Q: The site on this target, 2-amino-4-hydroxy-6-hydroxymethyldihydropteridine pyrophosphokinase from Alphaproteobacteria, mixes nonpolar helix surface with charged side chains and loops. How can a 68-residue minibinder cover the greasy parts while satisfying the polar groups around them?

The target is: MCRCGPVILIALGANLPSSAGPPAATLNAALARLETLGVKILRRSSFYETPAWPDPGQPAFVNAVAAVETALQPVELLALLHGVETAFGRMRSAPNAPRTLDIDLLDYDGRVMTGGLTLPHPRIAERSFVLVPLAEAAPEWRHPTTGQGAGELLAKLADRTTPKLL

The starting binder is: SNFDYDFEKIEFSEESLERIEAIYSRLAEMTEEEKRENPEFKEFFSAILDELDEMLRFVRRKLRELRQ

This is the structural model for those sequences.
């Protein structure tokens, strides 16, 4: 199935267990919750593992990228993603506990935005733990402002730990 | 979602409010039977409804500030 048109991309990451289980199960649960909220998962990458940064003594992250479909506009989608992140943190522990799930909005149909929500995500080109799963989930994707694909961006990174396919 | 956005700087609209309210309403309409059949899902519903309610209050406040 060709998905050559504009695409909405999110990145997910977790390095602590949640009520859904270990990090990989947390990502699966988050994706399922998004679908019940009206965010359809069109494609998703495999799970990848990377050392935590900046403190490699913390548990390793499990990361994935998904292409999604939604009727929500970028700011409403961001609000929903934030709500899901926080809900997972609240289910695990006290209201002020560290979050167990991170979800980033990477790209919304190639839109370029500033002013509170920056699109494309300002650090997408700097993160192998995003670019590696992104290349899998959306192999035809090109960065909205540079025109470069995920593979080209990945090749330009300084020596960084390569995510491990799980 | 770490800290790459600042909700205080986002320009919410009346349409934003309507869309977030629709998500809240849909979740609130889910039956008790559906929630009971999935205990972890039930806890998620409660938590996400609370978060959406907080976001709705925030967006309503922002819209009031813009009308001034």
């Amino acid at each position: 199935m060709c998905r050559c048109g504009p695409v909405i991309l999110i990145a997910l990451g977790a390095n602590l267990p949640s009520s859904a289980g270990p990090p990989a199960a947390t990502l699966n649960a988050a994706l399922a919750r998004l679908e019940t909220l009206g965010v359809k998962i069109l494609r998703r990458s495999s799970f990848y593992e990377t050392p935590a940064w900046p403190d490699p003594g913390q548990p390793a992250f499990v990361n994935a990228v998904a292409a999604v479909e939604t009727a929500l506009q970028p700011v409403e989608l961001l609000a929903l993603l934030h709500g899901v992140e926080t809900a997972f943190g609240r289910m695990r522990s006290a209201p002020n506990a560290p979050r167990t799930l991170d979800i980033d909005l990477l790209d919304y149909d190639g839109r370029v935005m500033t002013g509170g929500l920056t699109l494309p995500h300002p650090r997408i080109a700097e993160r192998s733990f995003v670019l590696v799963p992104l290349a899998e989930a959306a192999p035809e994707w090109r960065h909205p402002t540079t025109g470069q694909g995920a593979g080209e961006l990945l090749a330009k990174l300084a020596d960084r730990t390569t995510p491990k396919l799980l | 979602s770490n800290f790459d956005y600042d909700f205080e700087k986002i320009e919410f609209s009346e349409e934003s409010l309507e869309r977030i309210e629709a998500i809240y309403s849909r979740l609130a309409e889910m039956t008790e039977e559906e929630k009971r059949e999935n205990p972890e899902f039930k806890e998620f519903f409660s938590a996400i409804l609370d978060e959406l309610d907080e976001m709705l209050r925030f967006v309503r406040r922002k819209l009031r500030e813009l009308r001034q």

A: Each round explores that by making replacements in the incumbent, the best design so far. All structures and outcomes here come from computation, and none from measurement.

Q: What happens in round one, with F44H in the binder's second helix?

A: It ranks far lower than the start. Phe44 lies against the target's Arg33, Leu37, Val84, Ala87 and Phe88, whereas histidine only grazes Arg33, and the binder shifts position. A smaller, more polar ring is probably a poor match for this largely hydrophobic patch.

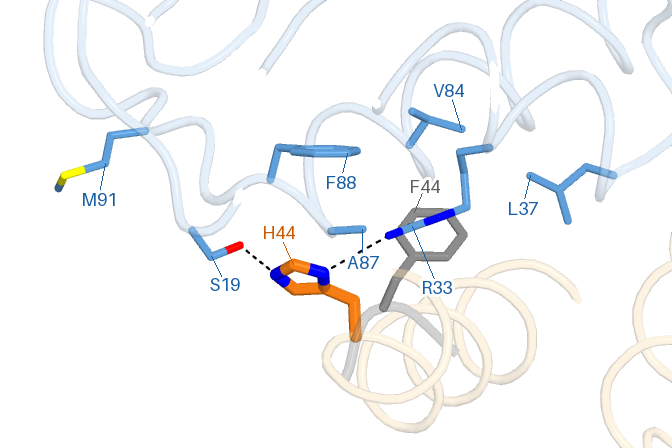
F44H, with the old side chain gray, the new one orange and target residues blue, including Arg33, Leu37, Val84 and Phe88. Only one of the repeated predictions is pictured each time, with dashes for its possible hydrogen bonds; a bond that most other predictions lack is treated as absent in the text.

Q: What about F12L, in the loop before the first helix?

A: That is expected to hurt badly. Phe12 rests on the target's Val75, and with leucine the binder cannot be placed reliably. Leucine is still hydrophobic, so the ring's size or shape may matter, either for covering Val75 or for organizing the binder's loop.

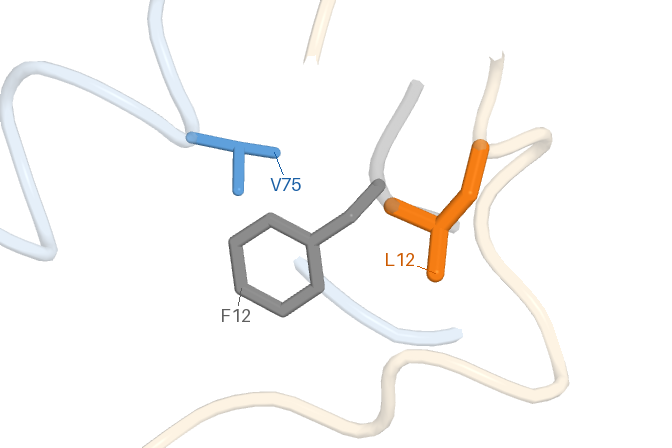
F12L beside the target's Val75.

Q: Round three makes E54H in the second helix. How does it fare?

A: It ranks about level, so the start remains the incumbent. Neither glutamate nor histidine holds a consistent contact with the target here, which may explain the tolerance. A salt bridge from the binder's Asp4 to the target's Arg123 disappears without evident cost.

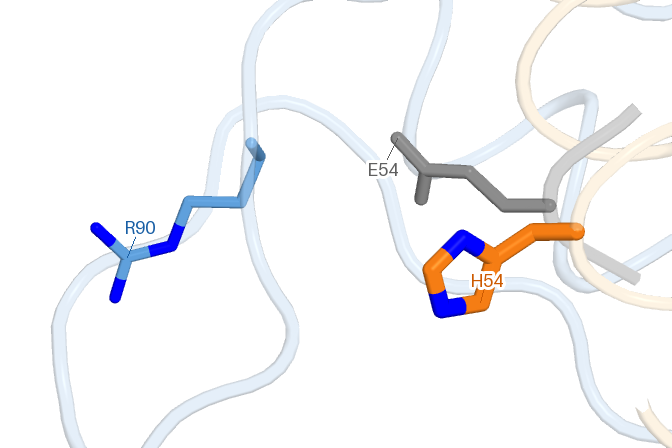
E54H with the target's Arg90.

Q: And R26L, in the first helix?

A: It is expected to be a much weaker binder. Arg26 donates a hydrogen bond to the backbone of the target's Leu37, while a leucine side chain has no donor and finds no lasting partner. New contacts elsewhere, with the target's Gln73, Leu117 and Pro122, do not compensate. This suggests that arginine's reach and polar tip are useful here.

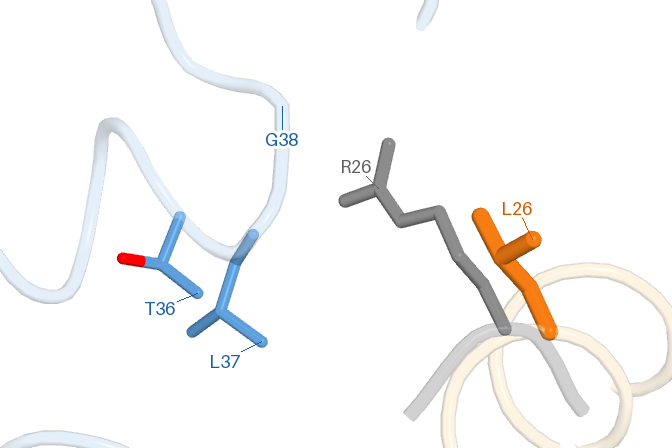
R26L with the target's Thr36, Leu37 and Gly38.

Q: What does D4N do in the binder's opening loop?

A: It ranks higher and becomes the incumbent. Asp4 has a salt bridge to the target's Arg123 and a hydrogen bond to its His121, but also sits near its negatively charged Asp104. Neutral Asn4 instead hydrogen-bonds to the backbone of the target's Thr118 and lies against His121 and Pro122. The binder's Phe3 and Tyr5 also gain contacts with the target's Arg123 and Leu117, respectively. Relief from repulsion and the new backbone pairing plausibly outweigh the lost salt bridge.

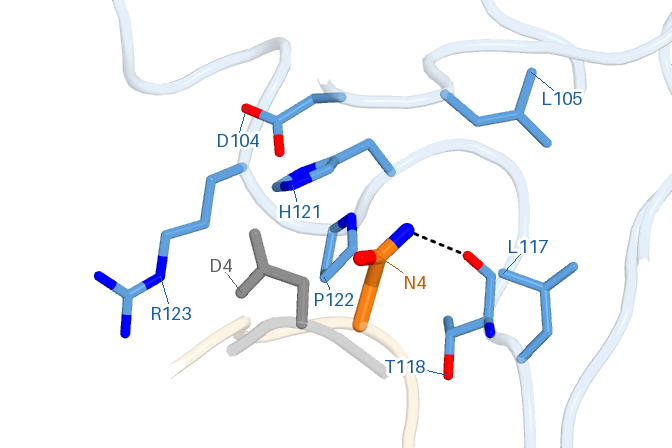
D4N among target residues including Asp104, Thr118, His121, Pro122 and Arg123.

Q: Round six combines N4E with F44H. What is the result?

A: The pair ranks far lower than the new incumbent. No dependable bound arrangement emerges, so there are no new contacts to read. Glutamate returns a negative charge to the loop, and histidine replaces the phenyl ring on the hydrophobic patch. F44H alone does severe damage in the starting design, making it a likely contributor, but the share due to N4E is unknown.

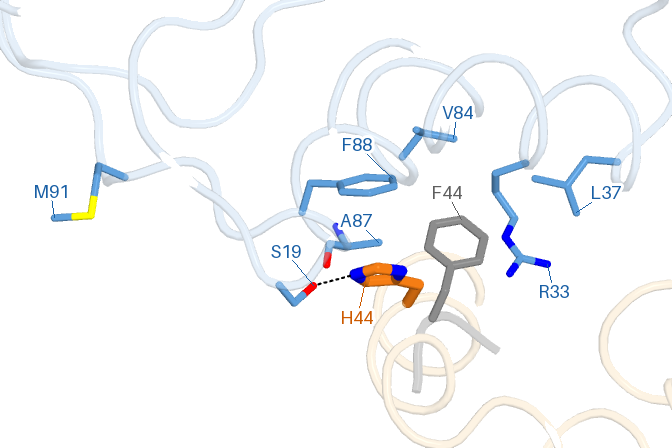
F44H in round six, with target residues including Leu37, Val84, Phe88 and Met91.

Q: How does F7M, in the opening loop, compare?

A: It is expected to hurt. Phe7 spans the target's Leu78, Ala79 and His82, while methionine only brushes Leu78. The incumbent's salt bridge from Glu54 to the target's Arg90 is lost too. In this pose, a flat ring seems to cover the helix surface better than a flexible chain does.

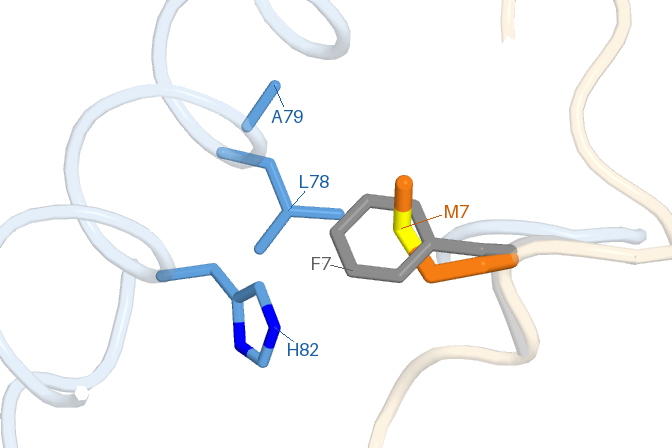
F7M with the target's Leu78, Ala79 and His82.

Q: What comes of I48V in the second helix?

A: The design ranks lower. Ile48 fits against the target's Gly83, Val84 and Ala87, whereas valine makes only glancing contact with Leu80, Gly83 and Ala87. The binder's Phe7, Ser16 and Ile23 lose contacts as well. Glycine and alanine project very little from a helix, so the binder probably needs isoleucine's extra carbon to reach them.

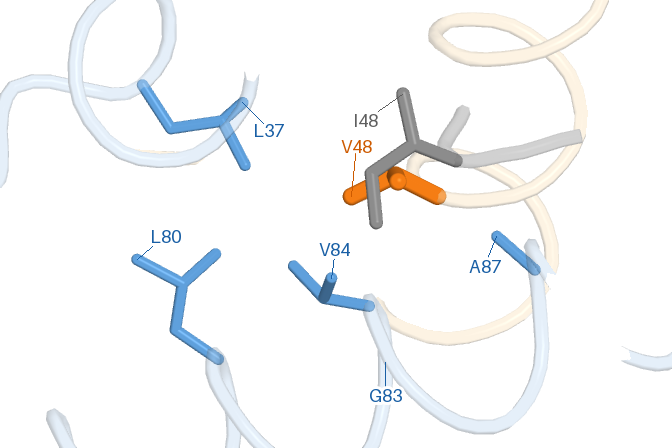
I48V with target residues including Leu80, Gly83, Val84 and Ala87.

Q: Round nine pairs N4E with F44E. Where does that land?

A: It is expected to be a far weaker binder. Glu4 gives up asparagine's hydrogen bonds to the target's Thr118 and only skims Gly116. Glu44 forms a salt bridge with the target's Arg33 and still meets Met91, but leaves Leu37, Val84, Ala87 and Phe88. The new charge pair apparently cannot repay these losses, though the effects of the two replacements cannot be separated.

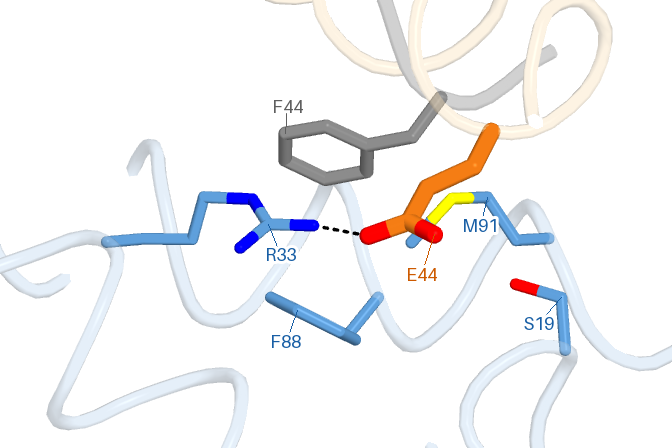
F44E, with the old binder laid onto the new pose, beside the target's Ser19, Arg33, Phe88 and Met91.

Q: What about F3Y in the opening loop together with I20M in the first helix?

A: Together they are expected to hurt. Tyr3 does not keep phenylalanine's contact with the target's Arg123, while Met20 touches the target's Glu76 just as isoleucine does. Along the first helix, the binder's Ser16, Ile23 and Arg26 lose interactions, including a hydrogen bond to the backbone of the target's Thr36. Either replacement, or both, could be responsible.

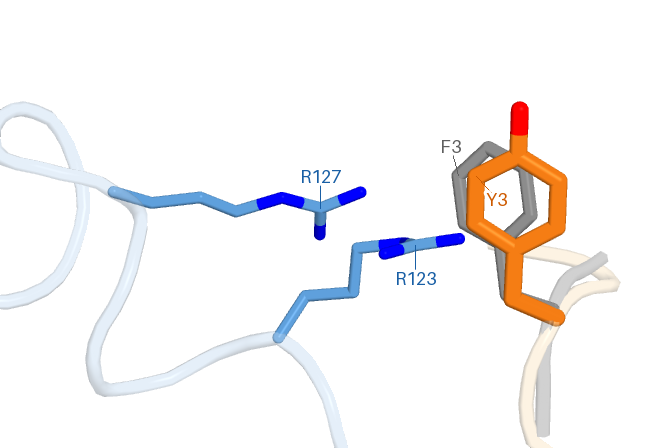
F3Y with the target's Arg123 and Arg127.

Q: Round eleven makes N4D along with F41E, in the loop between the helices. How does it fare?

A: It ranks higher and takes over as the incumbent. Asp4 trades the hydrogen bonds to the target's Thr118 for the salt bridge with Arg123. Phe41 lies against the target's Arg33 and Thr36, whereas Glu41 has only a faint contact with Ser19. The binder also shifts: its Ile20 and Tyr24 engage the target's Ala79, and its Phe44 leaves the target's Arg33 and Leu37.

Because N4D restores the original residue, this design differs from the start only by F41E. Glutamate may favor the new pose by preferring water to the surface that phenylalanine covers, but its own contacts do not explain the gain.

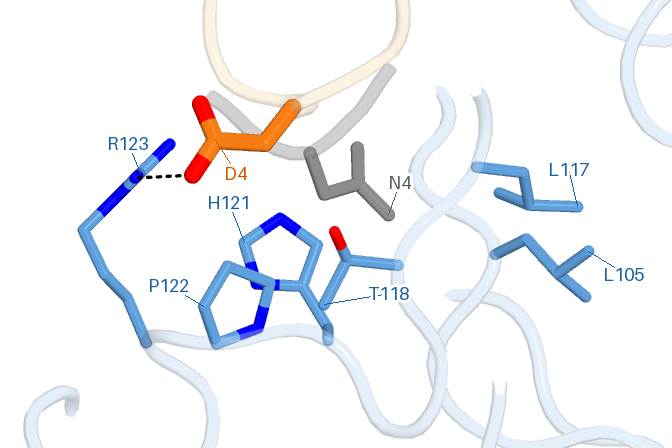
N4D with target residues including Thr118, His121, Pro122 and Arg123.

Q: What does L27M do in the first helix?

A: It ranks about the same and is not kept. Leu27 meets the target's Arg33, Leu37 and Gly83, and methionine retains the latter two while exchanging Arg33 for Leu80. The two nonpolar chains appear to offer comparable coverage.

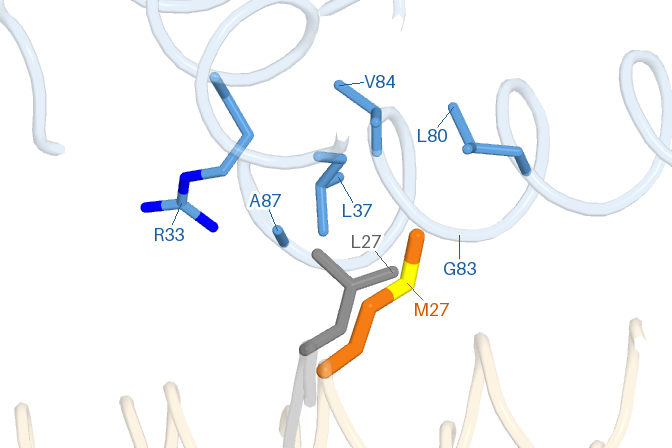
L27M with target residues including Arg33, Leu37, Leu80 and Gly83.

Q: And S16N, earlier in that helix?

A: It is expected neither to help nor to hurt. Serine and asparagine both touch the target's Glu76 and hydrogen-bond to it, so they probably do the same job. Asparagine also reaches the target's Val75 without a clear benefit, and Ser16 stays.

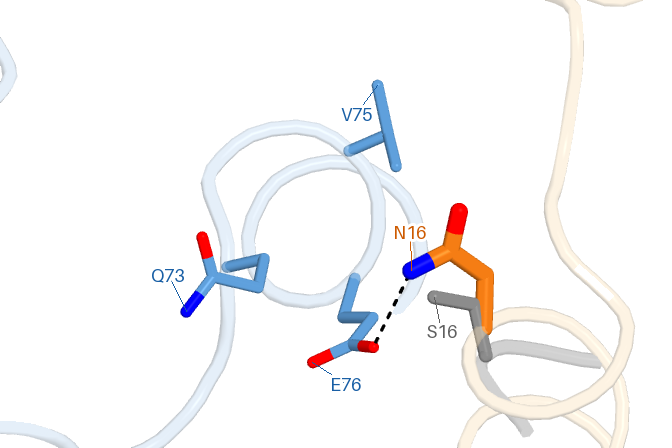
S16N with the target's Gln73, Val75 and Glu76.

Q: How does Y24M, also in the first helix, turn out?

A: It ranks alongside the incumbent, which stands. Methionine preserves tyrosine's contact with the target's Ala79 and Gly83 but drops the hydrogen bond to the Ala79 backbone. That bond may add little net benefit, since its partners could otherwise bond to water.

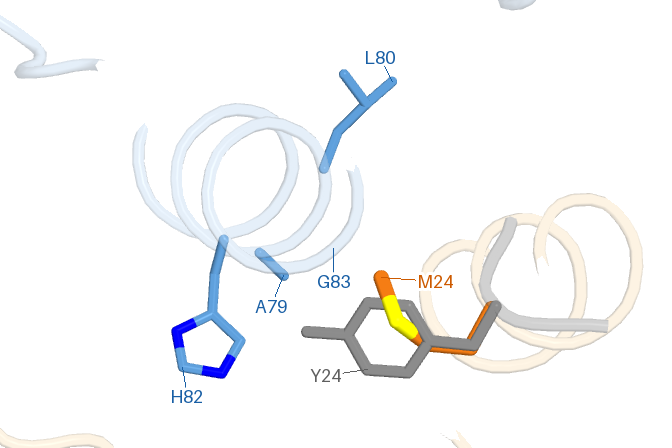
Y24M with the target's Ala79, Leu80, His82 and Gly83.

Q: What about Y24F at the same position?

A: The ranking is essentially unchanged, and Tyr24 remains. Phenylalanine lacks the hydroxyl and keeps only the contact with the target's Ala79. All three residues tried here cover that alanine, which suggests that nonpolar contact is sufficient.

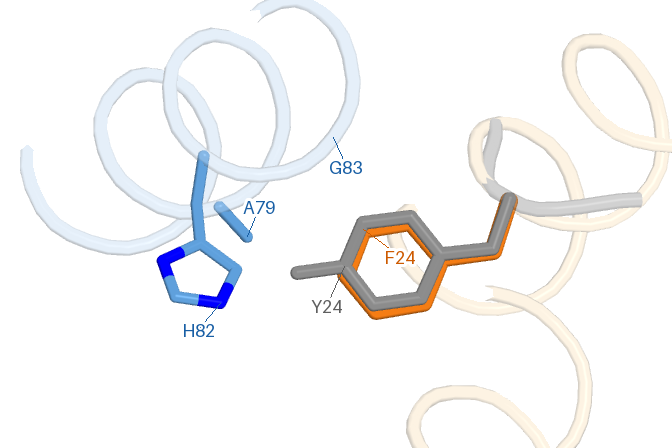
Y24F with the target's Ala79, His82 and Gly83.

Q: Round sixteen makes D4M in the opening loop. What follows?

A: It is expected to bind about as well, and is not carried forward. Asp4's contact with the target's Pro122 and salt bridge to Arg123 give way to methionine's contacts with Leu105 and His121, plus a hydrogen bond between its backbone and that of Thr118. The loop seems to have alternative ways of attaching, whose value depends on the rest of the binder.

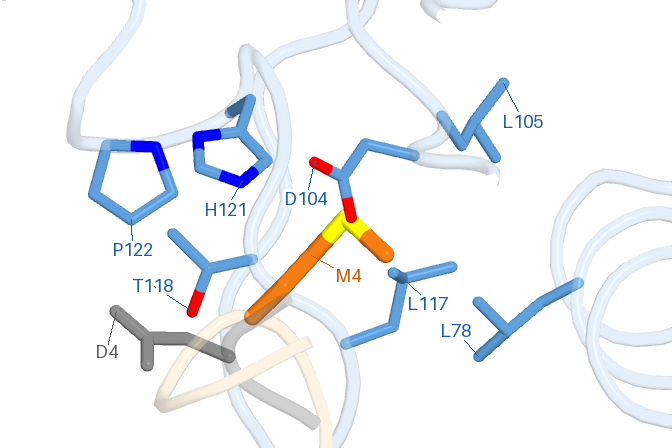
D4M with target residues including Leu105, Thr118, His121 and Pro122.

Q: What does F7M do in this incumbent?

A: It ranks about the same, so Phe7 is retained. The ring still spans the target's Leu78, Ala79 and His82, and methionine makes no persistent contact, so the contacts do not explain the tolerance. The same replacement hurts in round seven; perhaps the shifted pose depends less on this position.

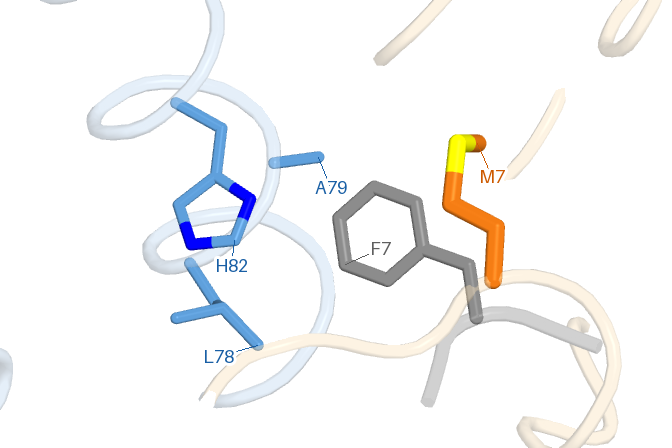
F7M in round seventeen, with the target's Leu78, Ala79 and His82.

Q: Which design is best overall?

A: The incumbent from round eleven ranks far higher than the start, and its interface is predicted with confidence. F41E is its only net replacement, so that overall gain belongs to F41E, apparently through a repositioning of the binder.

Its sequence is: SNFDYDFEKIEFSEESLERIEAIYSRLAEMTEEEKRENPEEKEFFSAILDELDEMLRFVRRKLRELRQ

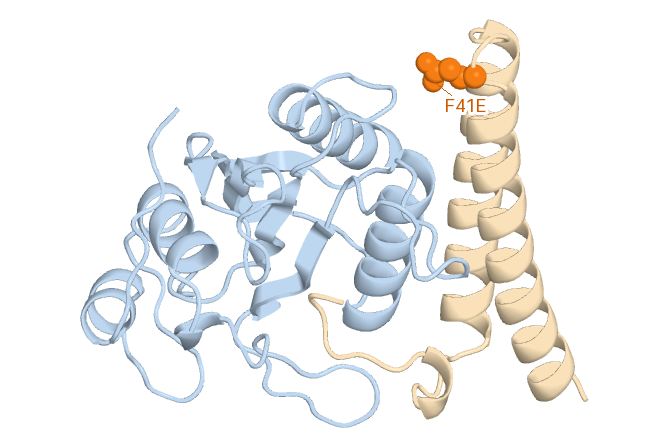
The final complex, with the target pale blue, the binder pale orange and the side chain changed by F41E as orange spheres.

Q: So what does this target want from a binder?

A: The predictions favor broad nonpolar coverage of the target helix running from Val75 to Ala87. The binder supplies it through Tyr5, Phe7, Ile10 and Phe12 in the opening loop, Ile20, Ile23, Tyr24 and Leu27 in the first helix, and Ile48, Leu52 and Met55 in the second. Polar partners surround this surface: the binder's Ser16 and Arg19 meet the target's Glu76, its Arg26 the backbone of the target's Thr36, its Glu34 the target's Arg33, and its Glu51 the target's Ser93. Many of these are modelled contacts that no replacement tests.

Among the tested binder positions, the predictions favor glutamate over phenylalanine at 41, phenylalanine at 12 and 44, arginine at 26 and isoleucine at 48. They disfavor leucine at 12 or 26, histidine and possibly glutamate at 44, and the shorter valine at 48. Those penalties all precede the shift in pose, after which Phe44 lies against the target's Gly89, and Phe7 shows that a preference can fade when the binder moves. In the final pose, positions 4, 7, 16, 24 and 27 accept the alternatives tried, with no expected gain from any of them.